# Substitutions in a minibinder against a GNAT family acetyltransferase

The target is an acetyltransferase (GNAT) family protein from unclassified Hyphomicrobiales, possibly one domain of it. The modelled site combines an exposed strand edge, a neighboring helix and nearby loops, and is rich in arginine.

Target sequence: MGGKTRLRQDSPGAGQPAIRLRRARADDRSFVRSLYLVNARVHLSALGPVDEDALRARFERTYRQYQASIICLAAQRIGWLQVKEAKDQIHIGQLHLIPSHRNCGIGGRLIRAILVRAQESGRPVELNVIRGNPAIHLYQRLGFRLIGEDAEKLQMRWDARGKDGENPAGA

Starting minibinder, 77 residues: MEEEIFIRLRLRPGDPDEEPEYVEIFETDANGRKVYVIIEQGPPEEGLTDEELEEFEREFEELAERIKEEIIRLLRR

Predicted starting complex, target first:
């Protein structure tokens, strides 16, 4: 791995490489599971001892291939996103990036793309974030607000602007 | 106040509220403002073979690259 993945000399005439999402396929499962386990272990270990078999079982219970998209820069898989879209609501269930591509604005771009679609359809967006995960700050900057919590996670919600109001960043 | 511009293009629109099958996101600048471009491809017809789905994906990738080049060219005018 050569550090951060970079396009050779940048795209023709463009500055930043494009982020591409495609639907997850069966041969992505090993990548998806490995990244889930690494990320879940990091955040859950701050809350107490981690049972590795329980983490694997949680992945099996929650992963839905047909709701999952692979996040790519050029041909490289750099993460995955699981979103459940319904007529009246969008739920972001998972967002995982490999370490070299965290904190580079990629997560924000992905969430903003969802918020643009949600705004156009008038649907709220909800998500859960594990306590202590710094991603909560990104969500707050984008206009998500806390609506619930338990010992492990915070439940957050973004509402589509029905008036000329203070929706997040206008992402 | 930060001003950001979003351009959303939906290829194969169908139901605009349906989750897109493929998405390409890039950013560029126009007149000192940050522009975020989102190119979406709606889902293909049901019943496609794996080979047809691969071709569908390939066609989107080629089209998205051409669209990206044109948007960047137009915004530099």
């Amino acid at each position: 791995m050569g550090g951060k993945t970079r396009l050779r000399q940048d795209s023709p005439g463009a500055g930043q490489p494009a982020i591409r999402l495609r639907r997850a396929r069966a041969d992505d499962r090993s990548f998806v599971r490995s990244l889930y386990l690494v990320n879940a272990r990091v955040h859950l270990s701050a809350l107490g001892p981690v049972d590795e078999d329980a983490l694997r079982a949680r992945f099996e219970r929650t992963y839905r291939q047909y709701q999952a998209s692979i996040i790519c820069l050029a041909a490289q898989r750099i993460g995955w996103l699981q979103v459940k879209e319904a007529k009246d609501q969008i739920h972001i269930g998972q967002l995982h990036l490999i370490p070299s591509h965290r904190n580079c604005g990629i997560g924000g771009r992905l969430i903003r793309a969802i918020l643009v679609r949600a705004q156009e359809s008038g649907r709220p967006v909800e998500l859960n974030v594990i306590r202590g995960n710094p991603a909560i700050h990104l969500y707050q900057r984008l206009g998500f607000r806390l609506i619930g919590e338990d010992a492990e996670k915070l439940q957050m919600r973004w509402d589509a602007r029905g008036k000329d109001g203070e929706n997040p960043a206008g992402a | 106040m930060e001003e950001e511009i979003f351009i959303r293009l939906r290829l194969r629109p169908g139901d605009p509220d349906e989750e897109p099958e493929y998405v390409e996101i890039f950013e560029t600048d126009a007149n000192g403002r940050k522009v975020y471009v989102i190119i979406e491809q709606g889902p293909p017809e049901e019943g496609l073979t794996d080979e047809e789905l691969e071709e569908f994906e390939r066609e989107f990738e080629e089209l998205a690259e051409r669209i990206k080049e044109e948007i960047i060219r137009l915004l530099r005018r």

The binder's second strand pairs with target I19 and L21, its sheet covers the target helix from R109 to E120, and its own helix faces target R20 and R25. All structures and effects on binding described here come from computation, not measurement. Each candidate is compared with the parent sequence, the best design up to that point.

## 1. V23A+E57D

V23A+E57D is computed to be unfavorable. On the second strand, alanine keeps the backbone hydrogen bond to target L21, but on the binder helix, the shorter aspartate loses the salt bridge to target R25. That loss may contribute, though this candidate cannot separate the substitutions.

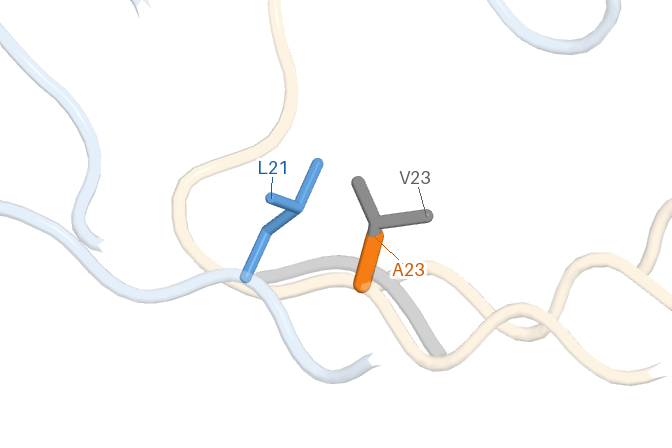
V23A beside target L21, with the old side chain gray, the new one orange and the target blue. Dashes in these pictures mark polar contacts in a single prediction; the description keeps to bonds found in a majority of the models.

## 2. E18D+P20D

The loop pair E18D+P20D is computed to be unfavorable. Binder P20 rests against target R117 and E18 grazes it, whereas neither aspartate holds a contact. The binder shifts and its E19 loses a salt bridge to target R23, perhaps because proline's rigid ring helps shape this loop.

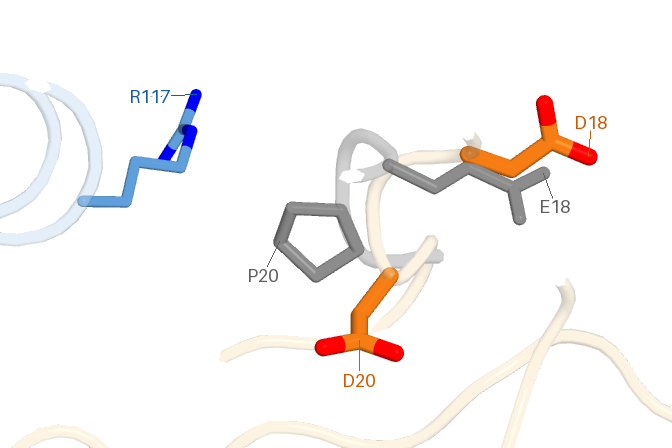
E18D and P20D near target R117.

## 3. Y36D+E40Q

Y36D+E40Q is computed to be strongly unfavorable. On the parent's third strand, Y36 lies against target R112 and hydrogen-bonds to it, while E40 pairs with target R117. With both the ring and that charge removed, the binder cannot be placed reliably, and either loss could be responsible.

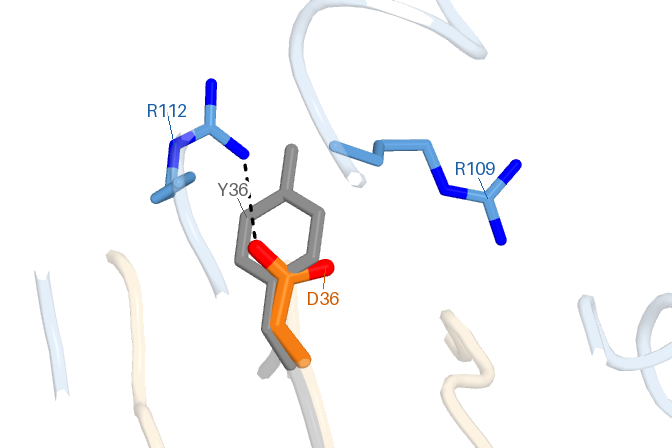
Y36D with target R109 and R112.

## 4. E57D

On its own, E57D is computed to be unfavorable. This time the aspartate keeps the salt bridge to target R25, while binder Y36 trades its hydrogen bond to target R112 for packing against target R109. Glutamate's longer reach may suit this helix position, but the contacts offer no clear explanation.

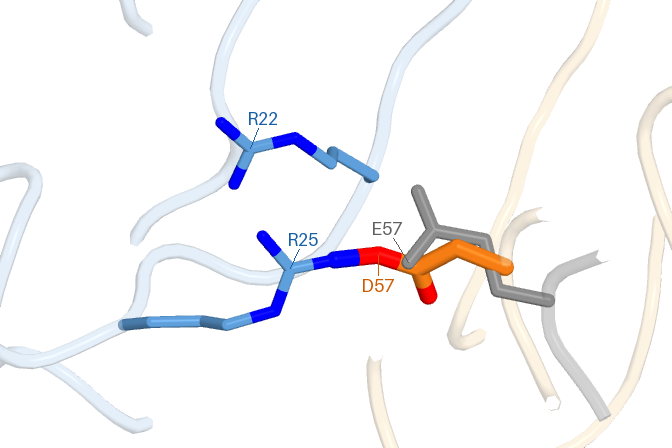
E57D with target R22 and R25.

## 5. I25Y

I25Y is computed to be strongly unfavorable. Binder I25 pairs through its backbone with target I19 and tucks its side chain against target R109, L110 and A113. The tyrosine candidate has no dependable bound arrangement, suggesting that a large, polar-tipped ring fits poorly between the target's strand and helix.

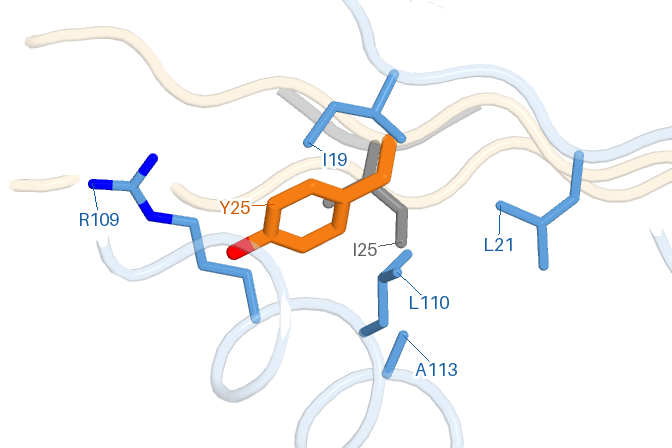
I25Y among target I19, L21, R109, L110 and A113.

## 6. E24R+E57N

Together, E24R+E57N is computed to be unfavorable. In the parent sequence, E24 on the second strand forms a salt bridge with target R20, as E57 does with target R25. The candidate's placement is uncertain. Reversing one charge and removing the other plausibly reduces attraction to these arginines.

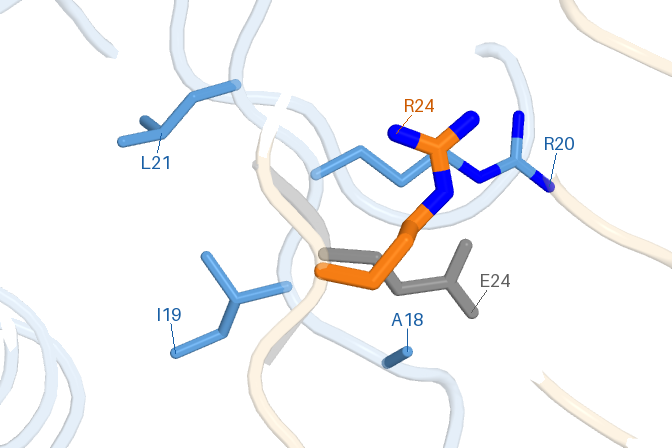
E24R alongside target A18, I19, R20 and L21.

## 7. E65Q

E65Q is computed to be neutral. Glutamine at this helix position gives up the salt bridge to target R20, but binder E61 forms one instead, which may compensate. The starting design remains the parent sequence.

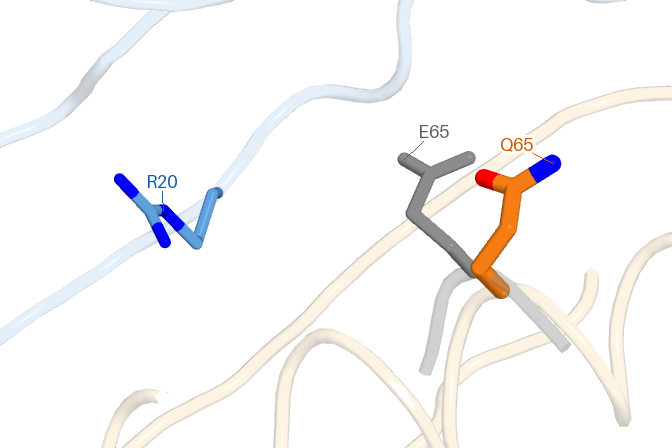
E65Q near target R20.

## 8. Y22S

Y22S is computed to be favorable, and this candidate becomes the parent sequence. The second-strand tyrosine leans on target R22, whereas serine only brushes target L21. Binder E65 also loses its salt bridge to target R20. These losses do not explain the gain, although a smaller side chain might let the paired strands settle more easily.

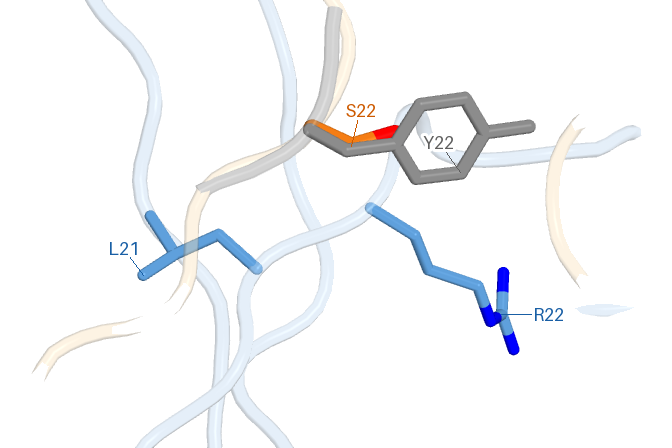
Y22S beside target L21 and R22.

## 9. Y36F+K68R

The combination Y36F+K68R is computed to be favorable, and both substitutions are carried forward. Without the hydroxyl, binder F36 exchanges a hydrogen bond to target R112 for packing against target R109, R112 and A113. On the binder helix, R68 settles against target A18, which lysine only skims. Binder E27 also switches its salt bridge from target R109 to R112. Closer packing at either substituted position could account for the gain.

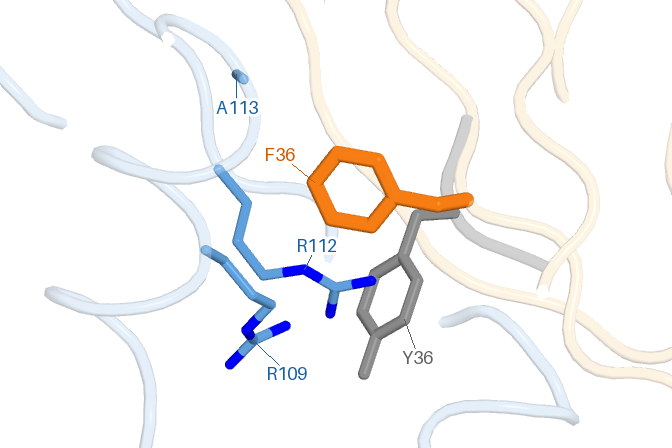
Y36F with target R109, R112 and A113.

## 10. V23Q

V23Q is computed to be neutral and is not kept. Glutamine preserves both the backbone hydrogen bond and the packing with target L21, although binder E40 loses its salt bridge to target R117. Strand pairing uses main-chain atoms, which probably explains the tolerance.

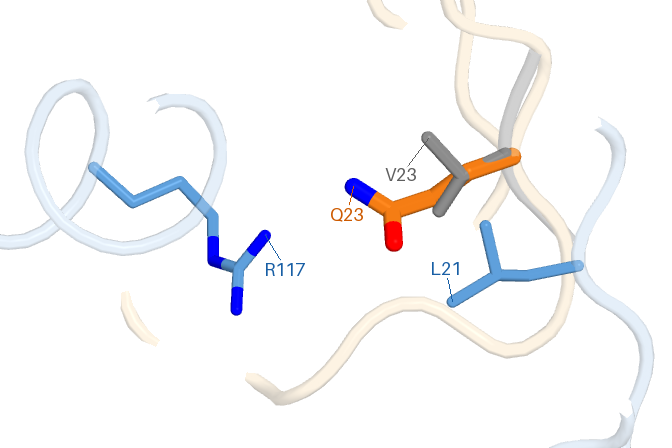
V23Q with target L21 and R117.

## 11. E27Y

The single substitution E27Y is computed to be strongly unfavorable. On the parent's second strand, E27 lies against target R109 and forms a salt bridge with target R112. With tyrosine, no trustworthy placement emerges. A bulky, uncharged ring is probably a poor replacement for a carboxylate beside these arginines.

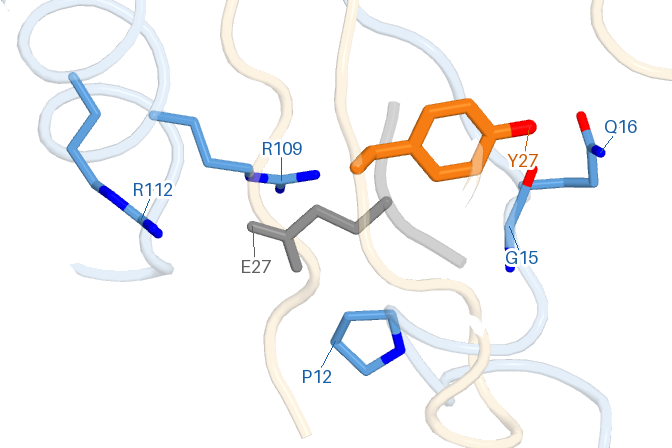
E27Y laid onto the parent's pose, near target Q16, R109 and R112.

## 12. E19K+E69R

E19K+E69R is computed to be favorable, and both substitutions enter the parent sequence. In the binder loop, E19 pairs with target R23 but also sits near the like charge of target E85. Lysine stays against E85 and hydrogen-bonds to the backbone of target Q67 and V83. Binder helix position 69 makes no lasting contact before or after. Relief of charge repulsion is therefore a plausible cause, though E19K is not tested alone.

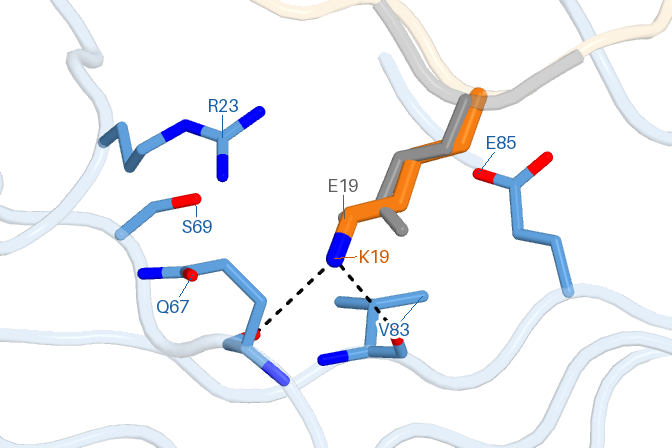
E19K among target R23, Q67, V83 and E85.

## 13. K19P+D29E

K19P+D29E is computed to be neutral, leaving the parent sequence unchanged. Proline still touches target E85 but lacks lysine's hydrogen bonds, and binder D17 lets go of target S121 and R123. Binder position 29 has no stable contact in either form. This suggests that avoiding a negative charge at position 19 matters more than those hydrogen bonds.

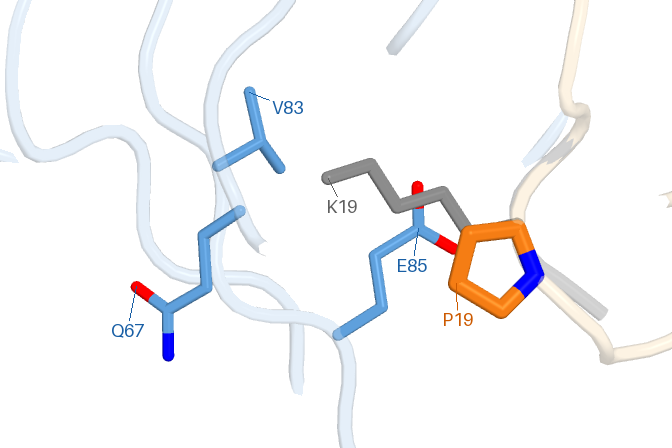
K19P with target Q67, V83 and E85.

## 14. E24S

E24S is computed to be neutral and is not adopted. In the current parent, E24 rests on target A18 without its earlier salt bridge, so serine's lighter touch may cost little. Elsewhere, binder R68 gains a hydrogen bond to the backbone of target Q16, while binder E40 loses its pairing with target R117.

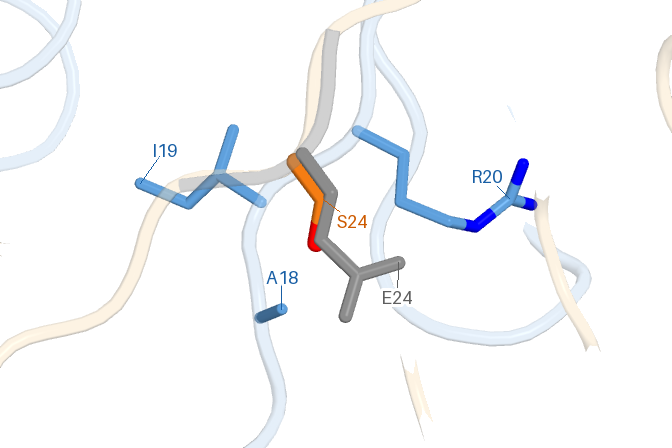
E24S alongside target A18, I19 and R20.

## 15. M1E+E61N

The pair M1E+E61N is computed to be strongly unfavorable. Binder M1 has no persistent target contact, while E61 on the helix lies against target R20. The candidate cannot be positioned with confidence. Losing a long acidic side chain beside that arginine seems the likelier cause, but M1E cannot be excluded.

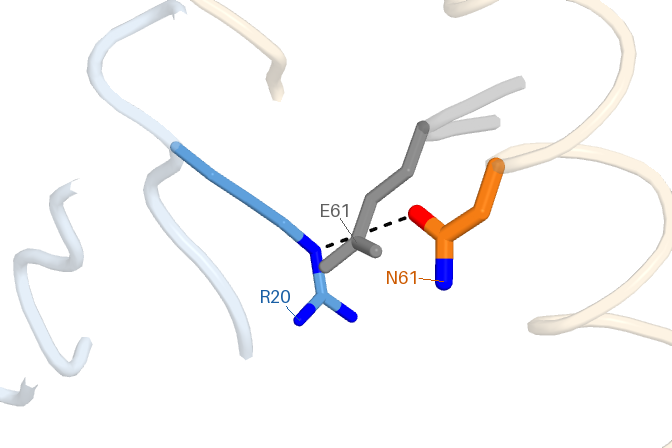
E61N near target R20.

## 16. E57P

E57P is computed to be unfavorable. Binder E57 now forms salt bridges with target R22 and R25, and proline engages neither. Besides removing the charge, proline may distort the helix because it has no backbone amide hydrogen to donate.

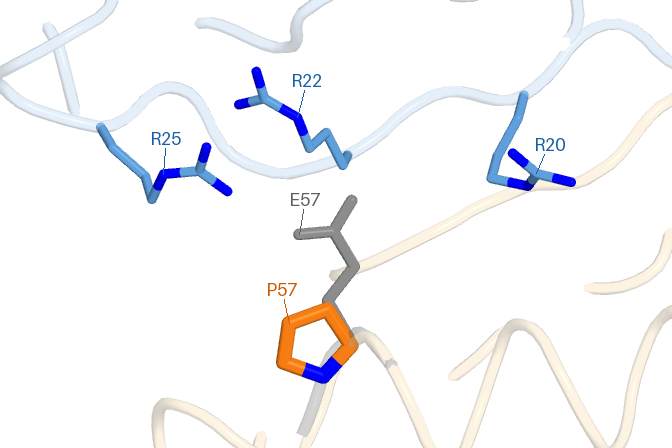
E57P with target R20, R22 and R25.

## 17. S22F+E27T

S22F+E27T is computed to be unfavorable. Phenylalanine adds packing against target R22 and R23. Threonine gains a backbone hydrogen bond with target Q16, but gives up the contact with target R109 and the salt bridge to target R112. Earlier candidates suggest that both restoring a ring at position 22 and removing the acid at 27 could contribute.

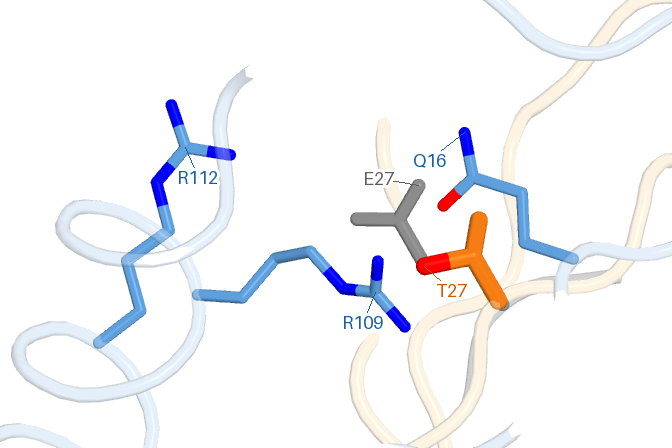
E27T with target Q16, R109 and R112.

## 18. D17N+E24S

D17N+E24S is computed to be neutral, and neither substitution is retained. In the loop, asparagine keeps aspartate's contact with target S121 and its backbone hydrogen bond to target R123, so the charge appears dispensable. Binder S24 again only skims the target strand.

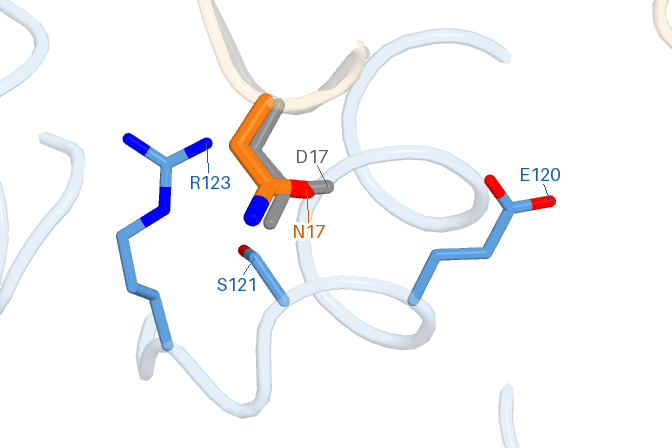
D17N near target E120, S121 and R123.

## The resulting design and what the target favors

The best design carries E19K+Y22S+Y36F+K68R+E69R and is computed to be strongly favorable relative to the start, with a confidently predicted interface.

Final sequence: MEEEIFIRLRLRPGDPDEKPESVEIFETDANGRKVFVIIEQGPPEEGLTDEELEEFEREFEELAERIRREIIRLLRR

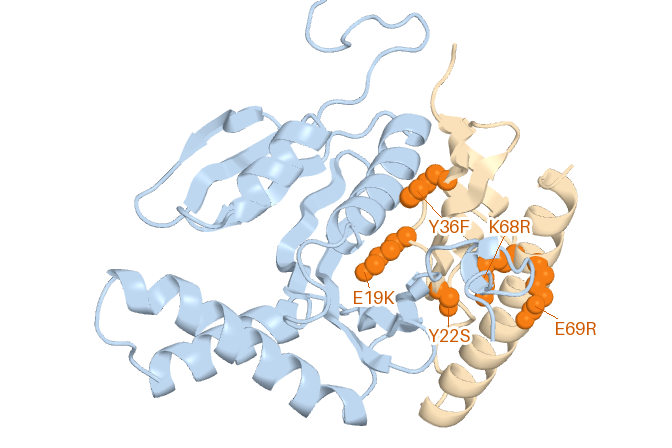
The whole final complex, with the target pale blue, the binder pale orange and side chains that differ from the start as orange spheres.

The predictions favor a binder that pairs with target L21 and I19 through the backbone of positions 23 and 25, and covers the target helix with nonpolar side chains at F6, I25, F36 and I38. Position 23 accepts glutamine, while 25 prefers isoleucine to tyrosine. F6 and I38 are untested, and F36 is supported only together with R68.

Around this core, the predictions favor glutamates facing arginines: binder E27 at target R109 and R112, binder E57 at target R22 and R25, and probably binder E61 at target R20. The acids at binder positions 17, 24 and 65 can give way to neutral polar residues. Serine is preferred to an aromatic ring at 22, and a non-acidic residue appears to suit 19, next to target E85.

The changes to avoid, by these predictions, are tyrosine at binder position 25 or 27, a shorter acid or proline at 57 and, on the evidence of paired substitutions only, aspartate at 20 or 36.